Designing a minibinder against MraZ

A phenylalanine one residue from the end of the chain was the landmark of this site on MraZ, a transcriptional regulator from Gemmatimonadetes. All three helices of the starting binder, a 79-residue miniprotein, gathered around it.

Target sequence: MDGFLGSYRHSLDAKGRVSLPAPFRHGSDSESFVLIRAHDDALTLYPDDAWREVANRLREMRERRPDVRHLLLRLTGNAHRIVPDGQGRILIPERLREEAHLDDEVLIVGALDKIEIWNPEWFEQRTAVGPEEFDELAASIFA

Starting binder: SEEEEDEEAIRIIGQGIKYFVIEMRFAREEGKDKTLEDFSPKEQEFIQKIKNKGKELMKKYGLSQEQFIKILYPYAVNN

Predicted structure:
């Protein structure tokens, strides 16, 4: 089963670097990523193939929806190409750290074809999953 | 070992289901009524892999669906 899964709590160093979890370093075909703020609550790290699909959809939306052009330019204008260093660390630019409310600890979350980087307390508040919700969807999948 | 591989598969299945629960919750907060059929082709492929592997494990260990889902939940929410 391919894809980024699980959540990992890692420290953000003083320069804004964080280690990618080992499964995310070895479970990806991509040597680089695109880091953007796609949500109010988190940063998103796309491997190259996932970014290509996103970029195609943004181009299509821009052509169909001129009324959102400025939002699309703001999104892509703040995108950063990130290459993990020799120790598997990525640098998160200060502006993105501030916008996503990242402090000295972050939660790195697998989202299948992409990775998300969260403030851990914000993630917990937004994503707590109780047994009833879990059981209901699991039952639907295994039906 | 075989036990380690099965435990890893259980963890992946549980975390995958949690992922979809969360994605559907976020869609509802945006006013969208998202179902399993509305996920991307890659995500739907993963759903099918979860279903197939889960049924394989249930058969291997003689577990009912209810029993298997109870095993999955701790792996989904604990790290």
């Amino acid at each position: 089963m391919d894809g980024f899964l699980g959540s990992y709590r890692h420290s953000l160093d003083a320069k804004g670097r964080v280690s990618l979890p080992a499964p995310f370093r070895h479970g990806s075909d991509s040597e680089s990523f695109v880091l953007i703020r796609a949500h109010d609550d988190a940063l998103t790290l796309y491997p190259d193939d996932a970014w290509r699909e996103v970029a195609n959809r943004l181009r299509e939306m821009r052509e169909r929806r001129p009324d959102v052009r400025h939002l699309l330019l703001r999104l892509t204008g703040n995108a950063h190409r990130i290459v993990p260093d020799g120790q598997g660390r990525i640098l998160i630019p200060e502006r993105l750290r501030e916008e996503a409310h990242l402090d000295d600890e972050v939660l790195i979350v697998g989202a299948l074809d992409k990775i998300e980087i969260w403030n851990p307390e914000w993630f917990e508040q937004r994503t707590a999953v109780g047994p009833e919700e879990f059981d209901e969807l699991a039952a639907s999948i295994f039906a | 070992s075989e036990e380690e591989e099965d435990e890893e598969a259980i963890r992946i299945i549980g975390q995958g289901i949690k992922y979809f629960v969360i994605e559907m919750r976020f869609a509802r907060e945006e006013g969208k009524d998202k179902t399993l059929e509305d996920f991307s082709p890659k995500e739907q492929e993963f759903i099918q892999k979860i279903k197939n592997k889960g049924k394989e494990l249930m058969k291997k260990y003689g577990l009912s669906q209810e029993q298997f889902i109870k095993i999955l939940y701790p792996y989904a929410v604990n790290n």

None of these binders was made or assayed, and every structure and effect on binding is a prediction.

That phenylalanine, Phe142, lay in a hydrophobic stretch with target Phe134, Leu137 and Ile141. The binder's first helix ran along this stretch and also reached target Leu112 and Glu116. Each round mutated the running best binder and was judged against it.

Round 1, p.Ile12Thr/p.Phe26Arg/p.Glu43Gln/p.Lys49Glu, was predicted to boost binding and became the running best. In the first helix, Phe26 had rested on target Trp118 and Arg126. Arg26 instead lay against His39 and formed a salt bridge with Glu116, plausibly a good match for that acidic spot. Glu49 settled against target Met1, while Thr12 and Gln43 made less contact than their predecessors. No single mutation could be credited.

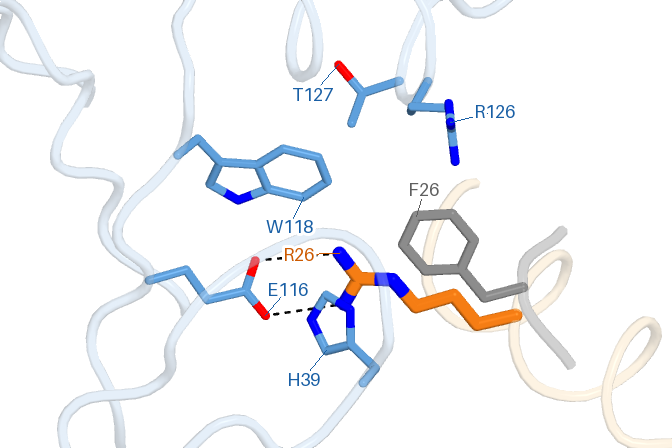
Binder p.Phe26Arg near target His39, Glu116 and Trp118, with the old side chain gray, the new one orange and target residues blue. Throughout, dashed lines are the polar contacts of just the one model drawn; the text counts only contacts that most of the models share.

In round 2, p.Tyr19Glu/p.Lys55Tyr, the modelled interface deteriorated. Tyr19 had covered target Ala111 and Leu112, whereas Glu19 kept only Ala111 and brought a negative charge near Glu116. Lost packing and repulsion probably outweighed the hydrogen bonds that Tyr55 gained to the backbone of target Phe142 and Ala143.

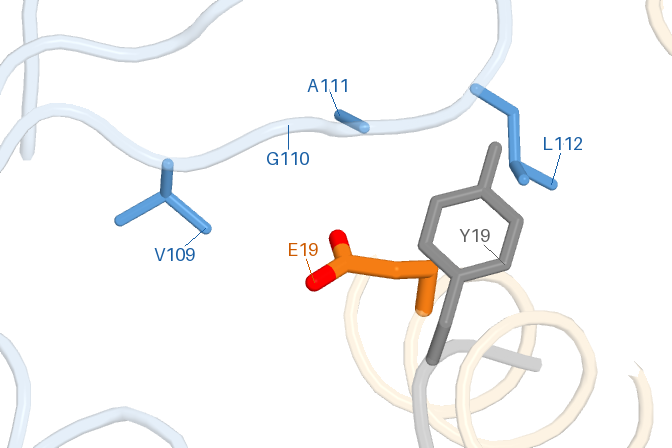
Binder p.Tyr19Glu beside target Ala111 and Leu112.

Round 3, p.Gln15Lys/p.Tyr19Val/p.Phe20Leu, was expected to enhance affinity greatly, and all three mutations were carried forward. Val19 held target Ala111 and Leu112 with a much smaller side chain, Leu20 sat against Leu112 where Phe20 had only grazed it, and Lys15 brushed Leu5. Binder Glu23 also gained a salt bridge to target Lys114. Smaller aliphatic residues may have let the first helix seat better.

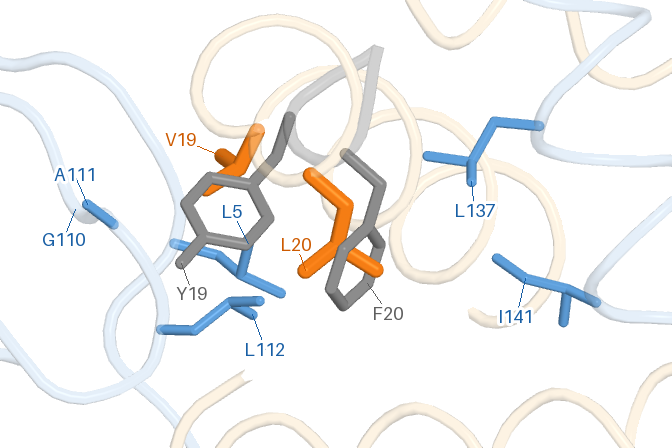
Binder p.Tyr19Val/p.Phe20Leu with target Ala111, Leu112 and Leu137.

Round 4, p.Arg26Phe/p.Phe46Tyr/p.Glu49Lys, was far inferior by the score. Phe26 regained target Trp118 and Arg126 but gave up the Glu116 salt bridge, a possible cause. In the second helix, Tyr46 traded target Leu5 for Asp2, and Lys49 touched Met1 just as Glu49 had.

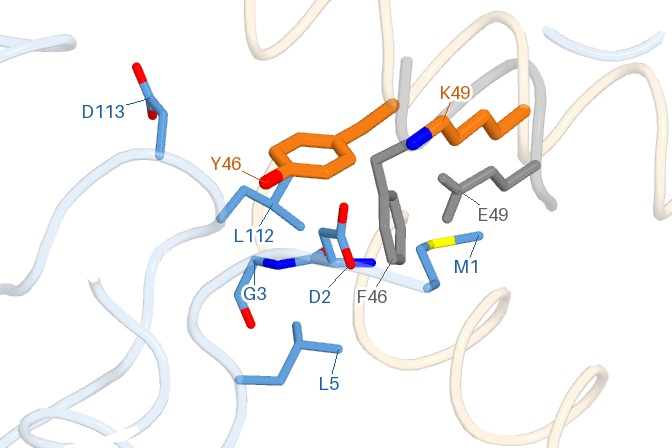
Binder p.Phe46Tyr/p.Glu49Lys near target Met1, Asp2, Leu5 and Leu112.

Round 5 tried p.Arg26His/p.Ile47Gln/p.Lys53Met, which was less likely to bind, by the model. His26 touched target His39 and Trp118 but, being shorter and mostly uncharged, made no salt bridge. Polar Gln47 nearly let go of target Ile141, which Ile47 had held. Either loss could have mattered, while position 53 remained marginal.

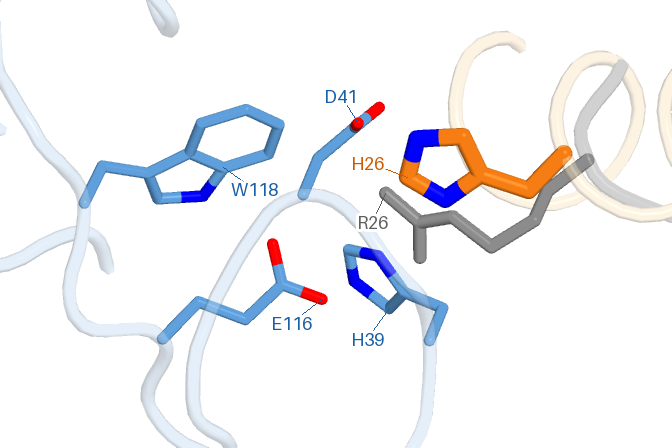
Binder p.Arg26His among target His39, Glu116 and Trp118.

In round 6, p.Arg26Met/p.Glu49Phe was predicted to diminish binding sharply. Phe49 simply took over the contact with target Met1. Met26 reached His39 and Trp118 but had no charge to offer Glu116, suggesting that length alone could not replace arginine. Binder Ile17 and Ile47 also came away from target Ile141.

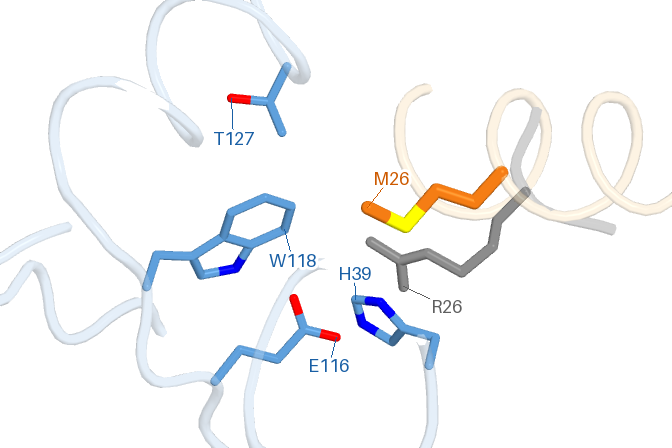
Binder p.Arg26Met with target His39, Glu116 and Trp118.

Round 7, p.Val21Thr/p.Glu49Val, left expected affinity about the same and was not adopted. Thr21, similar in shape to valine, kept target Val129 and Glu133 but lost Leu137. Val49 still touched Met1, so an acid at position 49 appeared dispensable.

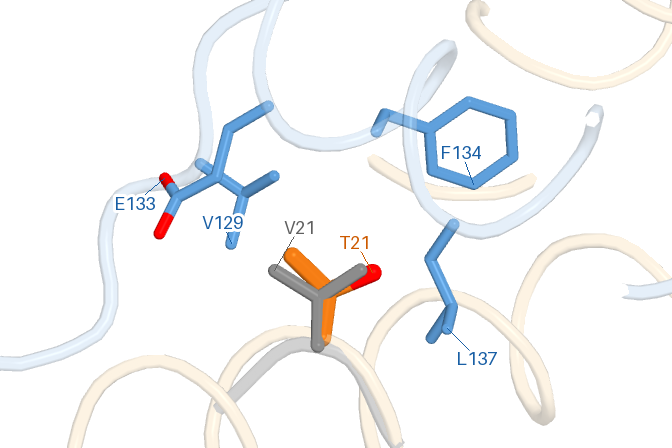
Binder p.Val21Thr facing target Val129, Glu133 and Leu137.

With p.Ile17Leu/p.Lys18Pro/p.Val21Ile/p.Arg25Pro in round 8, the modelled interface deteriorated badly. Arg25 had hydrogen-bonded to the backbone of target Arg126 and Ala128 and paired with Glu133; Pro25 did none of this. Pro18 scarcely reached target Val129, Leu17 lost Ala138, Ile141 and Phe142, and Ile21 lost Glu133. Proline lacks the amide hydrogen that a helix needs, so two of them probably also distorted the first helix.

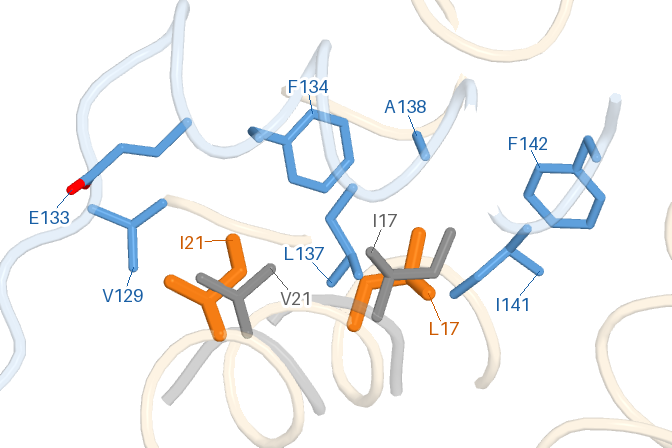
Binder p.Ile17Leu/p.Val21Ile along target Val129, Phe134, Leu137 and Phe142.

Round 9, p.Gly14Ala/p.Lys15Gln/p.Val19Pro/p.Arg26Glu, was expected to reduce affinity severely. Glu26 exchanged the salt bridge for a like charge near target Asp41, and Pro19 lost Ala111 and Leu112. Positions 14 and 15 had little contact before or after, making the charge reversal and the mid-helix proline the likelier causes.

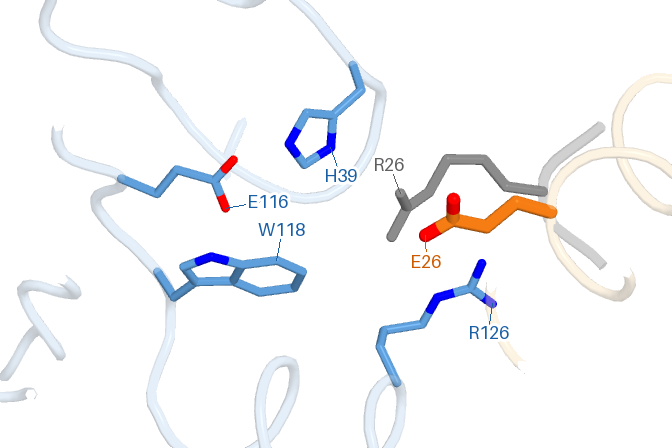
Binder p.Arg26Glu near target His39, Glu116 and Arg126.

The round 10 design, p.Glu23Asp/p.Arg26Ile/p.Phe46Lys/p.Lys53Arg, was much less likely to bind, by the model. None of the new side chains held a steady contact. The salt bridges from positions 23 and 26 to target Lys114 and Glu116 vanished, as did the packing of Phe46 on Met1, Leu5 and Leu112, a greasy patch presumably ill suited to lysine.

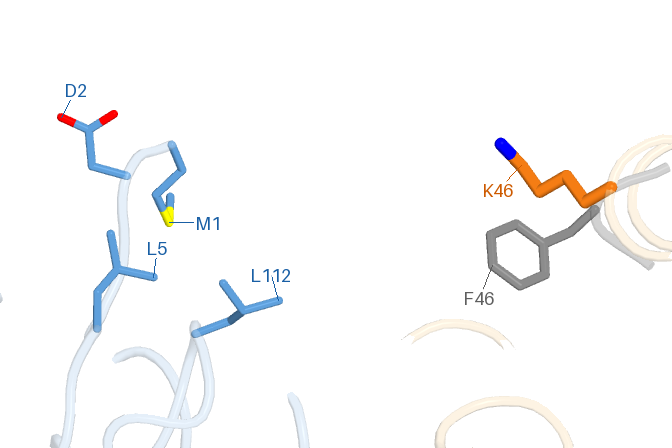
Binder p.Phe46Lys beside target Met1, Leu5 and Leu112.

Round 11 brought p.Ile22Lys/p.Gly54Lys and a large predicted drop in binding. Ile22 had lain on target Thr127 and Val129. Lys22 kept Thr127 and gained a salt bridge to Glu116, but left Val129, as did binder Lys18. Lys54 put a long charged side chain against target Phe142, which glycine had only skimmed. The new ion pair apparently could not offset disturbing these hydrophobic spots.

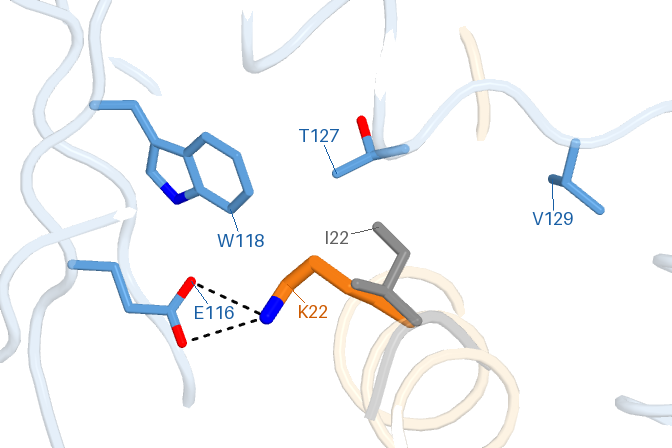
Binder p.Ile22Lys with target Glu116, Thr127 and Val129.

Round 12, p.Lys18Met/p.Phe46Ile, was about level by the score and was set aside. Met18 kept target Val129 and added Phe134. Ile46 left Met1 and Leu5 but stayed on Leu112 and reached Gly3 and Asp113. In this pairing, at least, position 46 did not need an aromatic ring.

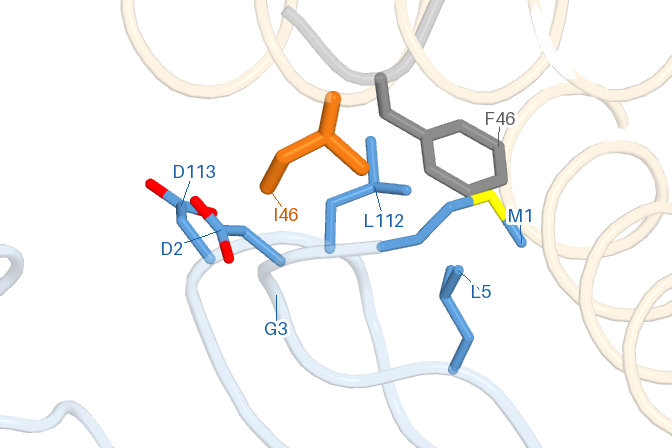
Binder p.Phe46Ile near target Met1, Gly3, Leu112 and Asp113.

In round 13, p.Lys18Ser/p.Leu20Val was expected to reduce affinity. Ser18 hardly reached target Val129, on which the longer lysine had rested, and Val20 moved from Leu112 to Leu137. Binder Ile17 and Leu36 also lost target Ile141. Shortening both side chains may have loosened the first helix's grip.

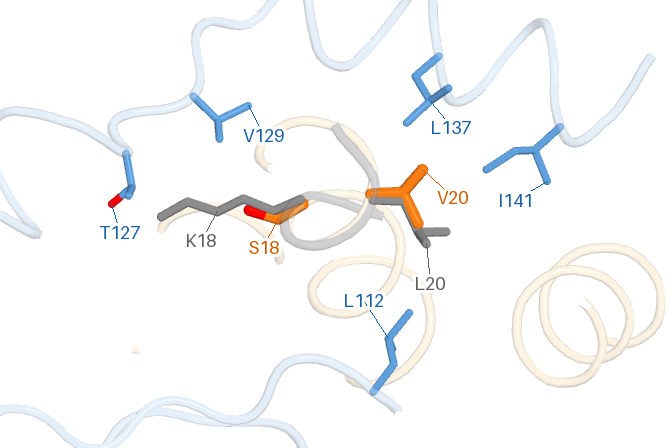
Binder p.Leu20Val/p.Lys18Ser with target Leu112, Val129 and Leu137.

Predicted binding hardly moved in round 14, p.Arg28Val/p.Gln65Met/p.Tyr73Leu, and the running best stayed. In the third helix, Leu73 lost the tyrosine's hydrogen bond to the backbone of target Val129 but retained Pro131 and Phe134, while Met65 kept Phe142. Val28 gave up only a faint contact with Glu136. Nonpolar cover seemed sufficient here.

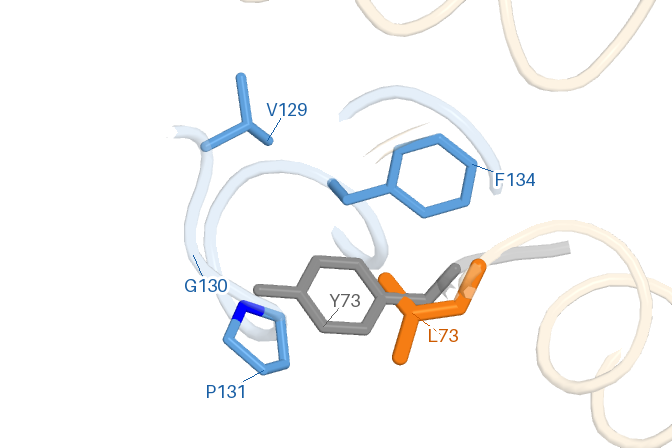
Binder p.Tyr73Leu against target Val129, Pro131 and Phe134.

Round 15, p.Ile22Tyr/p.Ile50Val, was inferior by the score. Tyr22 hydrogen-bonded to target Asp41 and reached Trp118 but, like Lys22, abandoned Val129. Val50 shifted from Met1 and Ile141 to Phe142, and binder Ile17 lost Phe142. The recurring loss of Val129 hinted that isoleucine suited position 22 better.

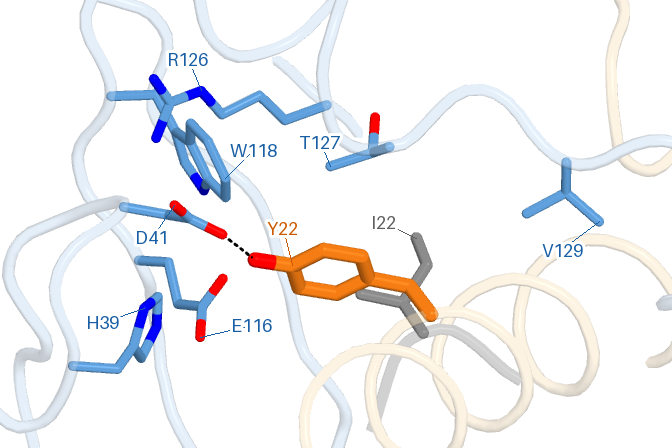
Binder p.Ile22Tyr among target Asp41, Trp118, Thr127 and Val129.

After p.Leu20Val/p.Val21Thr/p.Ile50Phe/p.Ala76Leu in round 16, the modelled interface was about as good as before, and nothing was kept. Val20 again moved to target Leu137, which Thr21 released, while Phe50 left Met1 and Ile141 for the vacated Leu112. Leu76 stayed on Phe134. These exchanges may have cancelled out. Val20 was tolerable here, which cast some suspicion on Ser18 in round 13.

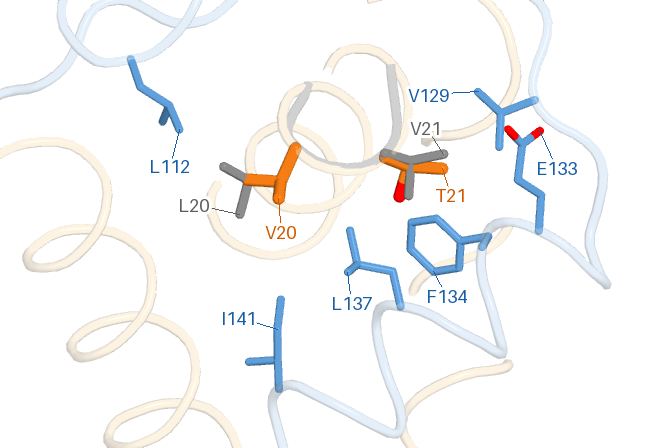
Binder p.Val21Thr/p.Leu20Val near target Leu112, Val129 and Leu137.

Round 17, p.Ala9Met/p.Leu36Met, was about as likely to bind, by the model, and was not retained. Met9 gained a hold on target Met1 as binder Ile13 lost one. In the binder's loop, Met36 kept target Ser140 but dropped Ile141. These peripheral changes seemed to matter little.

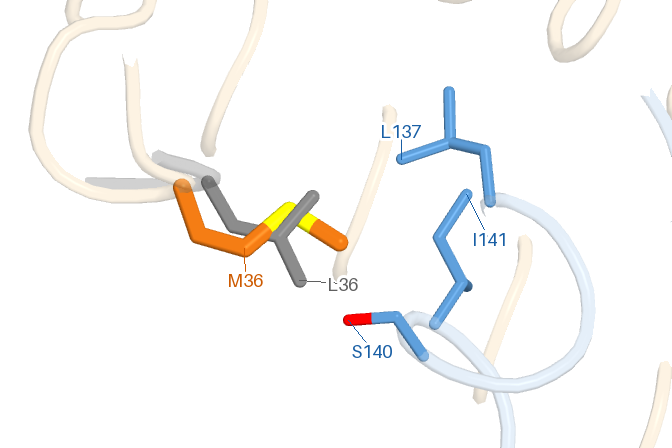
Binder p.Leu36Met beside target Ser140 and Ile141.

With p.Ile13Val/p.Ile50Ala in round 18, the modelled interface improved, giving a new running best. Val13 kept the contact with target Met1. Ala50 only grazed Met1 and Phe142, where Ile50 had pressed on Met1 and Ile141, and binder Met58 lost Phe142. The contacts did not explain the gain, though relief of crowding was conceivable.

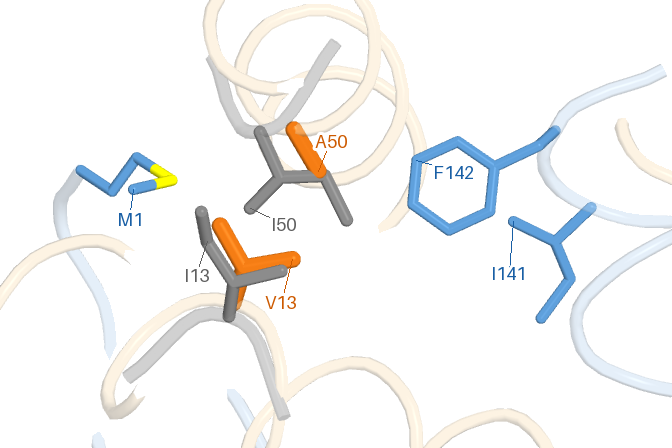
Binder p.Ile50Ala/p.Ile13Val with target Met1, Ile141 and Phe142.

This design, carrying the mutations of rounds 1, 3 and 18, was the best overall. It was far superior to the start by the score, and its interface was predicted with confidence.

Final binder: SEEEEDEEAIRTVGKGIKVLVIEMRRAREEGKDKTLEDFSPKQQEFIQEAKNKGKELMKKYGLSQEQFIKILYPYAVNN

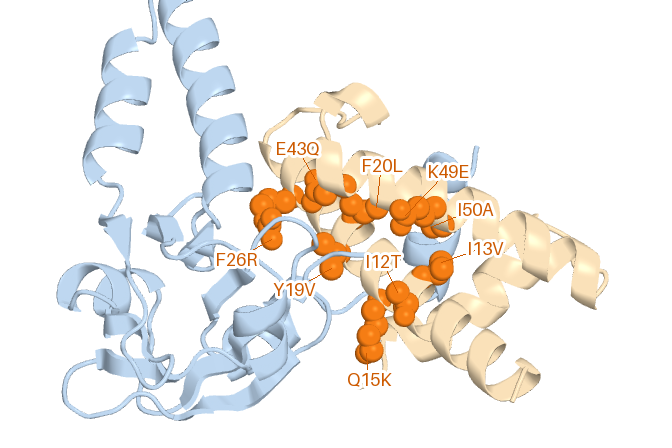
The final complex, with the target pale blue, the binder pale orange and side chains that differ from the start as orange spheres.

The predictions favored a hydrophobic core in which binder Ile17, Phe68, Ile69, Leu72 and Tyr73 covered target Phe134 and Phe142, with Leu20, Met24 and Ile47 on Ile141. Around target Leu112 they favored compact aliphatic residues at binder positions 19 and 20 and a hydrophobe at 46. Target Val129 appeared to want Ile22 and a long side chain at 18. Position 49 seemed permissive, and alanine sufficed at 50.

At the polar edge, the predictions favored binder Arg25 for target Glu133 and the nearby backbone, Glu23 for Lys114, and Arg26 for Glu116. Every design that replaced Arg26 fared worse, although always alongside other mutations. The predictions disfavored prolines within the first helix, acids at 19 or 26 near the target's carboxylates, and new polar contacts bought at the cost of hydrophobic packing.